Engineer: The target is a four helix bundle protein from Flavobacteriaceae.

Target sequence: MQFTFSEKYKDNVILKETFEFAVAIVLYAEKLEEKRKFVLANQILKSATSIGANAKEAQNAESSADFIHKMKIALKEADETEYWLFVCQQ

Starting antibody Fv: VH: EVQLLESGGGLVQPGGSLRLSCAASGFTFSFYDMNWVRQAPGKGLEWVSSISSNGGSTYYADSLKGRFTISRDNSKNTLYLQMNSLRAEDTAVYYCARQLFTFFDIWGQGTLVTVSS VL: QSVLTQPPSASGTPGQRVTISCTGTSSNIPEGGFVSWYQQLPGTAPKLLIYGNDTRFSGVPNRFSGSKSGTSASLAISGLRSEDFADYYCGTIQQGDNTAVFGGGTRLEIK

Here is the predicted structure of the unmutated complex.
Amino acid sequence: MQFTFSEKYKDNVILKETFEFAVAIVLYAEKLEEKRKFVLANQILKSATSIGANAKEAQNAESSADFIHKMKIALKEADETEYWLFVCQQ
Amino acid sequence: EVQLLESGGGLVQPGGSLRLSCAASGFTFSFYDMNWVRQAPGKGLEWVSSISSNGGSTYYADSLKGRFTISRDNSKNTLYLQMNSLRAEDTAVYYCARQLFTFFDIWGQGTLVTVSS
Amino acid sequence: QSVLTQPPSASGTPGQRVTISCTGTSSNIPEGGFVSWYQQLPGTAPKLLIYGNDTRFSGVPNRFSGSKSGTSASLAISGLRSEDFADYYCGTIQQGDNTAVFGGGTRLEIK
Repeated sequence: MQFTFSEKYKDNVILKETFEFAVAIVLYAEKLEEKRKFVLANQILKSATSIGANAKEAQNAESSADFIHKMKIALKEADETEYWLFVCQQ
Repeated sequence: EVQLLESGGGLVQPGGSLRLSCAASGFTFSFYDMNWVRQAPGKGLEWVSSISSNGGSTYYADSLKGRFTISRDNSKNTLYLQMNSLRAEDTAVYYCARQLFTFFDIWGQGTLVTVSS
Repeated sequence: QSVLTQPPSASGTPGQRVTISCTGTSSNIPEGGFVSWYQQLPGTAPKLLIYGNDTRFSGVPNRFSGSKSGTSASLAISGLRSEDFADYYCGTIQQGDNTAVFGGGTRLEIK
């Protein structure tokens, strides 16, 4: 997943999509736990928690520059998680 | 199956104490912030307290005035609420709720606390 | 003491659309903030319907929808059914101090 920060996008839209991605990862991890894939589920849950935590920090950003910085951290975590999910599906 | 099961409610006199427990199962308890939410008979939902996933941070509604203590034992997948100096206005069903980022996605069935002479 | 204001009741007939409002302030529903909605059927625990202002949680029928504008949010229920008789609550979690607040609740009656 590739996010683009530009003046055209509303901060709310990017933040909302980031939280939704984190929720989807949590739900997927719970399915892995049902299948007893606990090590993999734990790795994915750690990533979702990090994504959510950085999105929460961006929600409280003091400036546009601060928001962009905090969202870049969350989006980097999201990109790494997306790669792991691709690997899991193979 | 993801579940939250509260226990420890009952009848107690004003000034008394109770400890509520919430047993979690079917998910990795240590990854989630946990909350207590109460509902007085015929009234709406009132947030009581939250505790961070590792237990390092706790938060309380101002109305409690330091009478309640939230805690968790991640090795037992259990959330607790120690309630002291109970008053009639604390009479309510107490729900355990799992927090997922900005909302509460899993709720227990609740346990009734009645504070009465 | 709820800081989110909901009408205490709403009503509709089967098949109708109804909306339930949730009015806050910039401090509890800030720009960039998120509102969630919960359904409480009689005698049961609350159940999540909507998170992130307008995203349906897993398993929630698409006749439930949410929206947010400014410091106000709305839950809309189309195609009303008798099983929609319940109390509905909006809620927020304040990200700065991780405290939560609910609306006072709206009792929806199906006539």

Analyst: All structures and outcomes here are computed predictions, with no laboratory measurement behind them.

Engineer: Numbering each chain sequentially, the first round is light-chain T55Y. Is it beneficial for engaging the target?

Analyst: No, it is predicted to be strongly detrimental. In CDR-L2, T55 hydrogen-bonds to target K16 and E20 and rests against E20. Tyrosine leaves no reliable pose, perhaps because its hydroxyl sits too far out to replace threonine's. The starting design remains the reference, our best so far.

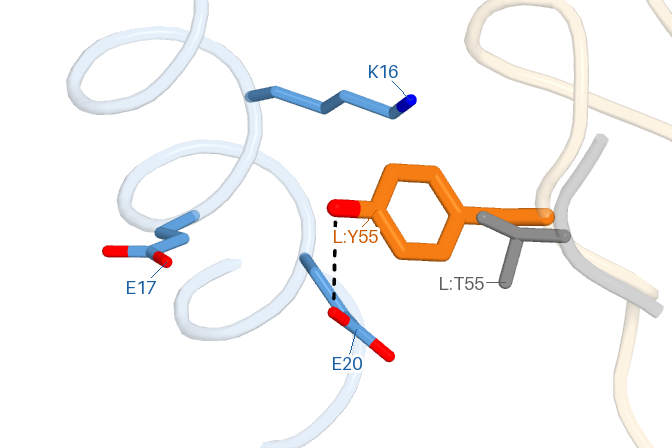
Light-chain T55Y beside target K16, E17 and E20, with the old side chain gray, the new one orange and target residues blue. Only one of the repeated predictions is pictured each time, with dashes for its possible hydrogen bonds; only those that persist from model to model count as bonds in the text.

Engineer: Is light-chain G33S with F34L neutral for binding?

Analyst: No, the pair is predicted to be detrimental and is dropped. In CDR-L1, G33 only grazes target Q59, but F34 lies against L15, K16, F19 and Q59. The variant cannot be placed confidently. Leucine may cover that patch less well than a ring, though neither edit is isolated.

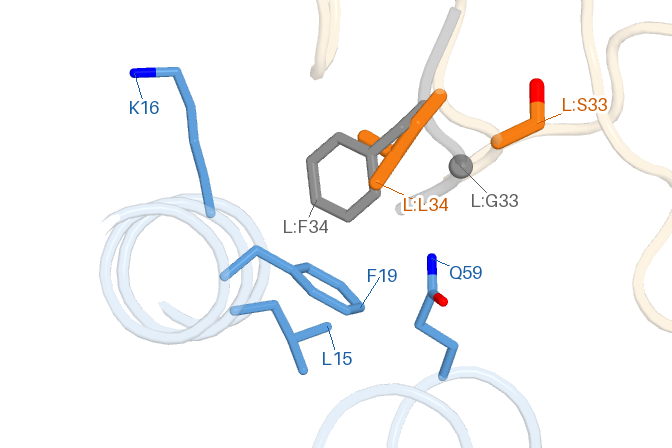
Light-chain F34L and G33S with target L15, K16, F19 and Q59.

Engineer: After heavy-chain F31E and light-chain G32L, does the binder attach better?

Analyst: No, it is expected to attach far less well, so the reference stands. F31 in CDR-H1 packs against target N42, L45 and K46, while the backbone of light-chain G32 hydrogen-bonds to Q59. No dependable pose emerges. A charge beside nonpolar L45 could be costly, but either edit may be responsible.

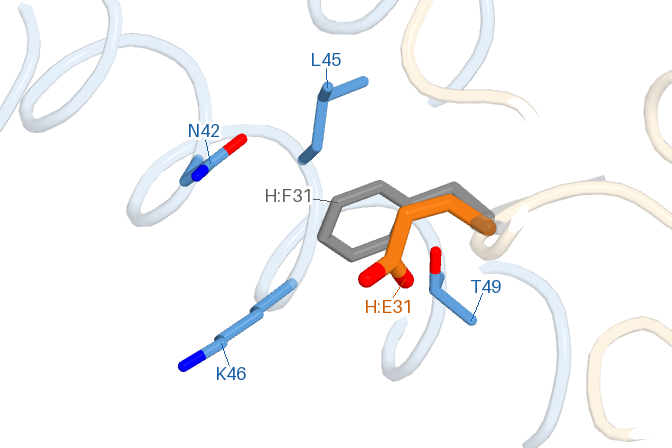
Heavy-chain F31E, laid onto the earlier design's pose, with target N42, L45, K46 and T49.

Engineer: Is the variant with light-chain I29M, G32H, Q95F and G96F worse at binding than the reference?

Analyst: Yes, far worse in the prediction, and it is discarded. In the reference, I29 has no stable target contact and G32 bonds to target Q59. In CDR-L3, Q95 lies against target K56 and Q59, and G96 brushes N60. The new rings may crowd this polar patch, but there is no trustworthy pose to show it.

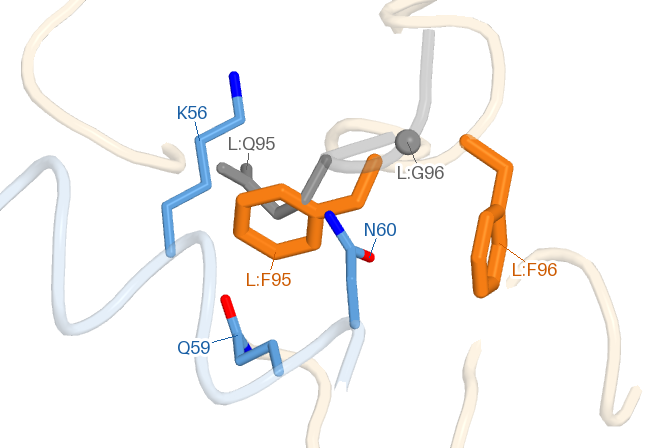
Light-chain Q95F and G96F with target K56, Q59 and N60.

Engineer: Can light-chain G32D alone be regarded as beneficial?

Analyst: No, it is predicted to be very detrimental and is not kept. Glycine bonds to target Q59 through its backbone, which aspartate could do in principle, yet the variant has no clear placement. The contacts do not explain this; negative charge may be unwelcome here.

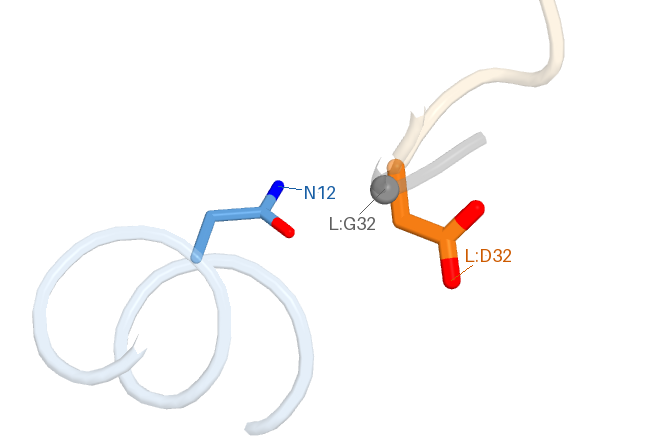
Light-chain G32D with target N12.

Engineer: Is light-chain D54L a neutral edit?

Analyst: No, modelled binding is much worse, so aspartate stays. D54 in CDR-L2 forms a salt bridge with target K16, although it also sits near the like-charged E20. Leucine removes both attraction and repulsion, and the pose becomes uncertain. The salt bridge seems to matter more.

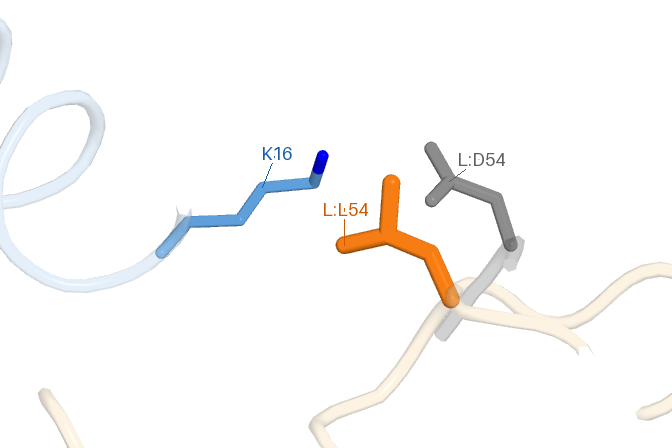
Light-chain D54L with target K16.

Engineer: Does heavy-chain Y32A with light-chain G32D, D97G and N98D make the binder attach better?

Analyst: No, predicted attachment is far poorer, with no reliable pose, and the set is dropped. Y32 in CDR-H1 touches target V26 and hydrogen-bonds to E30. In CDR-L3, N98 hydrogen-bonds to target K56, while D97 has no lasting contact. G32D already does great harm alone, so this round says little about the others.

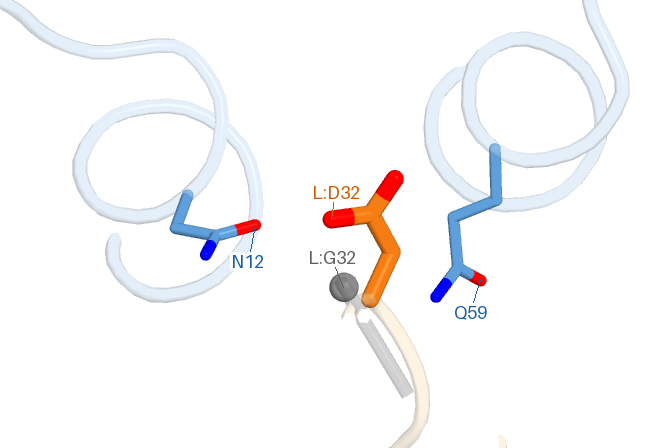
Light-chain G32D with target N12 and Q59.

Engineer: Is heavy-chain Y32F worse at binding than the reference?

Analyst: No, it is predicted to be far better and becomes the reference. The ring stays against target V26, giving up the hydrogen bond to E30. Elsewhere, light-chain F57 gains contact with target L27, and light-chain Q95 loses target K56. A purely nonpolar ring may suit the surface around V26, where the hydroxyl's bond might not repay the cost of shedding water.

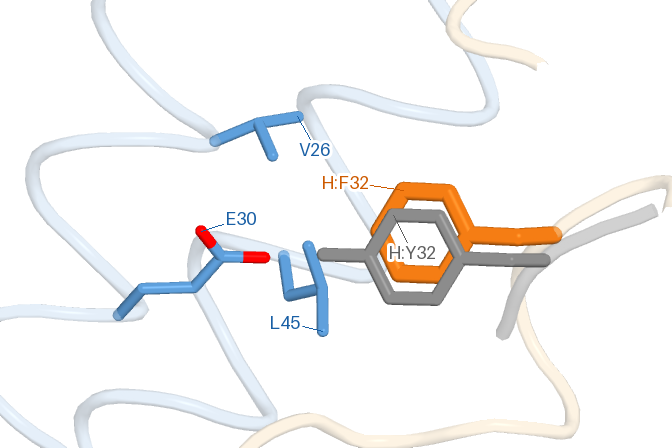
Heavy-chain Y32F with target V26, E30 and L45.

Engineer: Are light-chain G32S and F34D together beneficial?

Analyst: No, they are computed to be detrimental, and neither is kept. G32 only skims target N12 and Q59 in this reference, whereas serine packs against Q59 and hydrogen-bonds to N60. D34 trades the ring's packing for a salt bridge to target K56. CDR-H3 contacts also rearrange, with heavy-chain L100 losing target V23 and heavy-chain F101 losing V26. The new polar bonds apparently cannot make up for lost nonpolar packing.

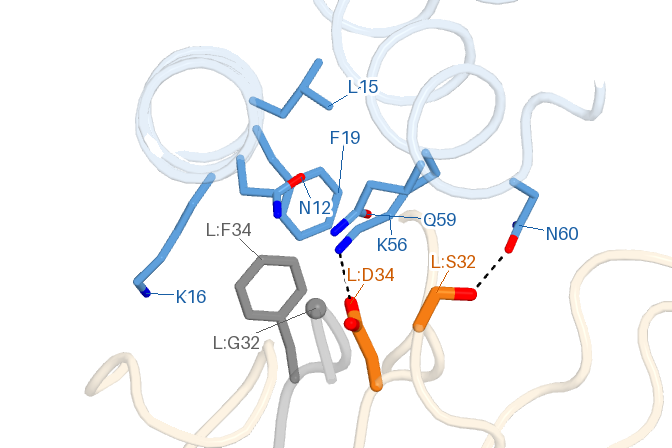
Light-chain F34D and G32S with target L15, K16, F19, K56, Q59 and N60.

Engineer: Is heavy-chain F103V with light-chain F34P neutral?

Analyst: No, it is predicted to be highly detrimental, leaving the reference unchanged. F103 in CDR-H3 rests on target V23, while valine makes no consistent contact. P34 gives up the ring's patch and just brushes target Q59. The pose shifts, pairing light-chain K68 with target D11 but bringing light-chain E31 near the like-charged target E7. Losing both rings plausibly unseats the binder.

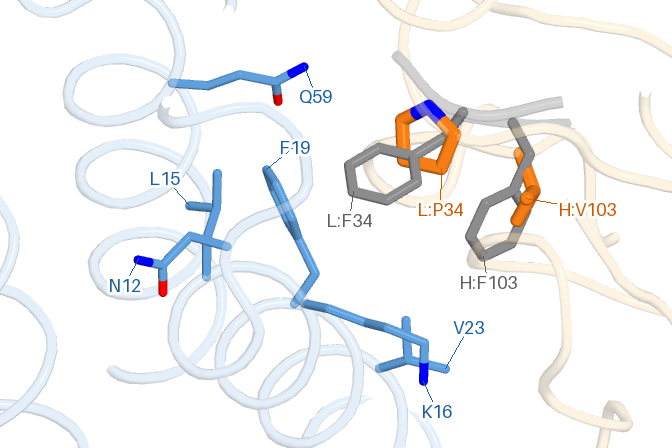
Light-chain F34P and heavy-chain F103V with target L15, K16, F19, V23 and Q59.

Engineer: After heavy-chain F101W and light-chain Q95P, does it attach better?

Analyst: Yes, it is expected to attach better, and this becomes the reference. Like phenylalanine, W101 in CDR-H3 covers target F19, A22, V23 and G52. It reaches A48 instead of V26 and adds a backbone hydrogen bond to K56. Heavy-chain L100 also loses target V26, while P95 keeps glutamine's contact with target Q59. Small alanines and glycine may leave room for the larger ring, though the credit belongs to the pair.

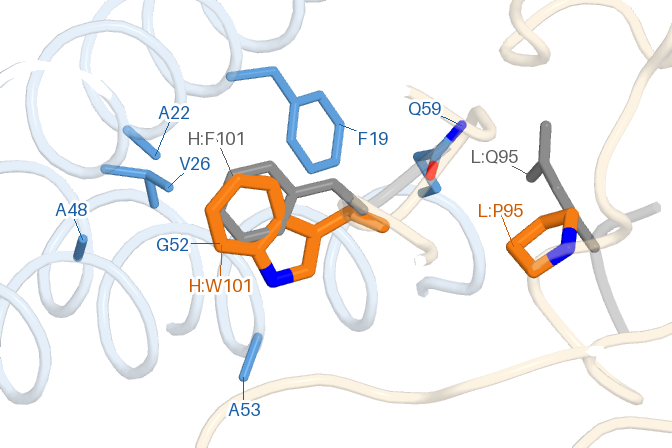
Heavy-chain F101W and light-chain Q95P with target F19, A22, V26, A48, G52 and Q59.

Engineer: Is the variant with heavy-chain F27R and F103L plus light-chain G32N and G96S worse at binding?

Analyst: No, it is predicted to be better, and all four edits enter the reference. In CDR-H1, R27 lies against target F38, whereas F27 touches E30. N32 keeps the backbone bond to target Q59 and adds a hydrogen bond to that residue's backbone. L103 only grazes target V23, and S96, like glycine, hardly meets N60. Heavy-chain T28 swaps its hydrogen bond to target E33 for packing against E33 and L45. Arginine against a ring and a neutral amide beside Q59 may both help, but neither is isolated.

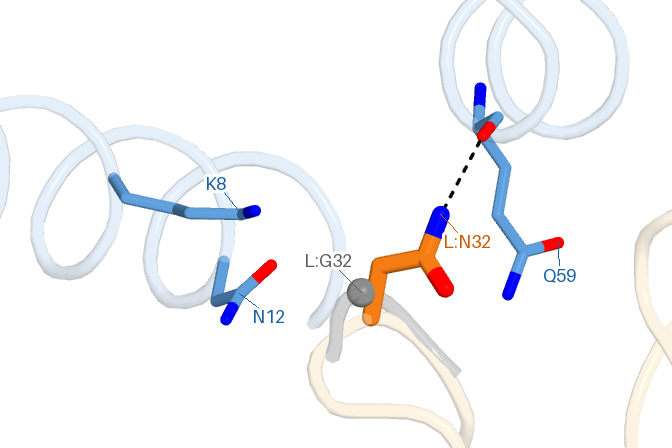
Light-chain G32N with target K8, N12 and Q59.

Engineer: Can light-chain S96F be considered beneficial?

Analyst: No, it is inconsequential in the prediction, so serine stays. Both side chains merely brush target N60, suggesting that the ring finds little to pack against.

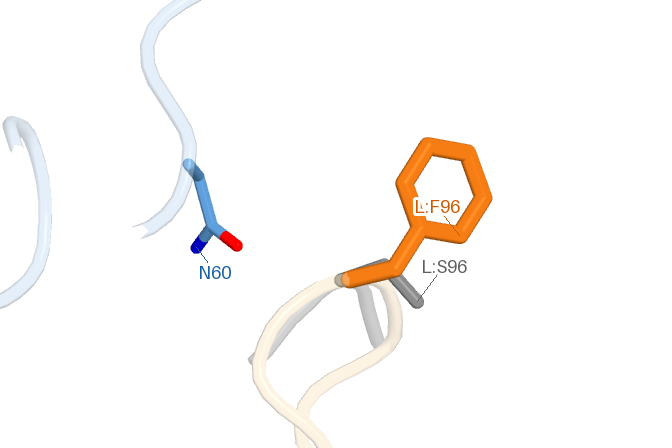
Light-chain S96F with target N60.

Engineer: Are light-chain Y51G and F57V together neutral?

Analyst: No, computed binding is far worse, and both rings stay. Framework Y51 lies against target E20 and V23, and F57 in CDR-L2 covers target L27. The variant has no convincing pose. Shrinking both probably removes support along that helix, though their shares are unknown.

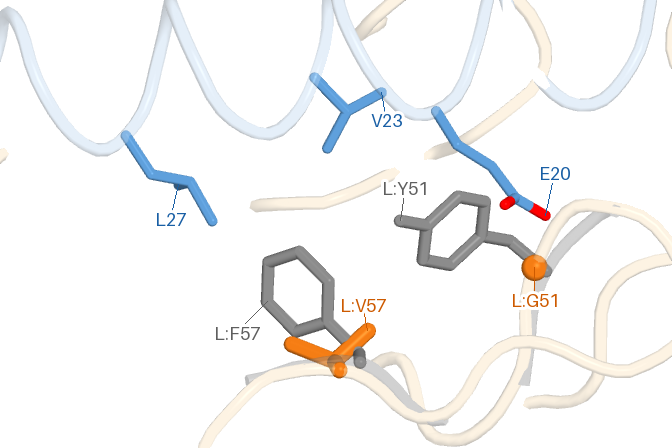
Light-chain Y51G and F57V, laid onto the earlier design's pose, with target E20, V23 and L27.

Engineer: With heavy-chain D105M and light-chain N32L, does the binder attach better?

Analyst: No, it is predicted to attach less well, and the reference holds. D105 in CDR-H3 scarcely reaches target L27, while methionine packs against V26 and L27. L32 touches target D11, L15, Q59 and F67 and keeps its own backbone bond, but loses asparagine's bond to the Q59 backbone. Heavy-chain W101 exchanges target A22 and V23 for L15 and T18. Extra packing at the edges may come at the expense of the central fit.

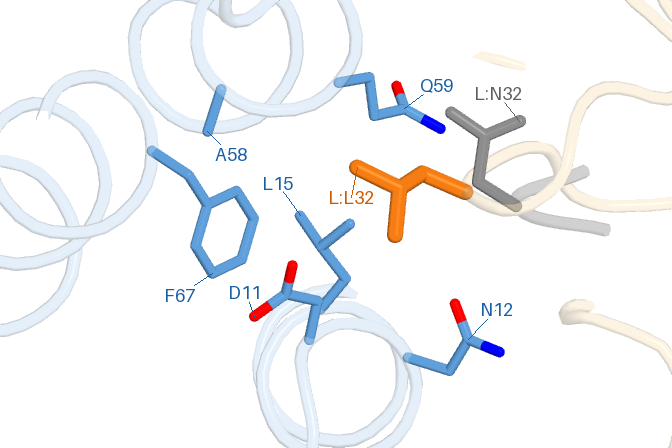
Light-chain N32L with target D11, L15, Q59 and F67.

Engineer: Which design is best overall?

Analyst: The one carrying heavy-chain F27R, Y32F, F101W and F103L with light-chain G32N, Q95P and G96S. It is predicted to bind far better than the start, with a confidently modelled interface.

Final sequence: VH: EVQLLESGGGLVQPGGSLRLSCAASGRTFSFFDMNWVRQAPGKGLEWVSSISSNGGSTYYADSLKGRFTISRDNSKNTLYLQMNSLRAEDTAVYYCARQLWTLFDIWGQGTLVTVSS VL: QSVLTQPPSASGTPGQRVTISCTGTSSNIPENGFVSWYQQLPGTAPKLLIYGNDTRFSGVPNRFSGSKSGTSASLAISGLRSEDFADYYCGTIQPSDNTAVFGGGTRLEIK

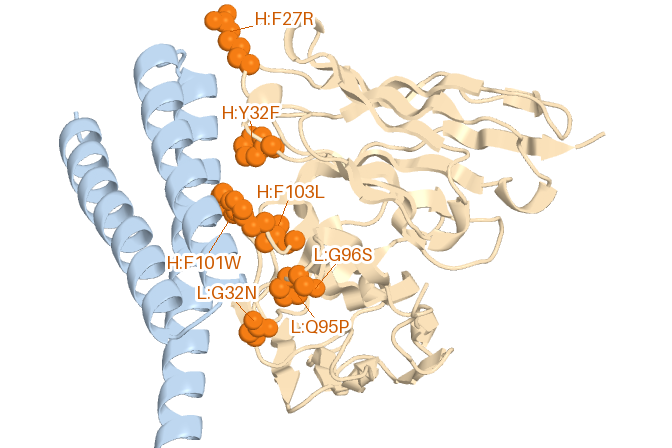
The whole final complex, with the target pale blue, the binder pale orange and side chains that differ from the start as orange spheres.

Engineer: What does this target want from a binder?

Analyst: The predictions favor nonpolar, mostly aromatic cover over target L15, F19, A22, V23, V26 and L27. Heavy-chain F32, L100 and W101 and light-chain F34, Y51 and F57 supply it, while heavy-chain F31 covers target L45 and K46. Phenylalanine over tyrosine at heavy-chain 32 is the only gain traced to a single edit.

Around that core, they favor matched polar partners: heavy-chain R98 for target E30, light-chain D54 for K16, light-chain T55 for K16 and E20, light-chain N32 for Q59 and light-chain N98 for K56.

On the light chain, they disfavor aspartate at 32, leucine at 54 and tyrosine at 55. Combined edits also argue against removing the rings at heavy-chain 31 and light-chain 34, 51 and 57, or adding contacts that disturb the central packing.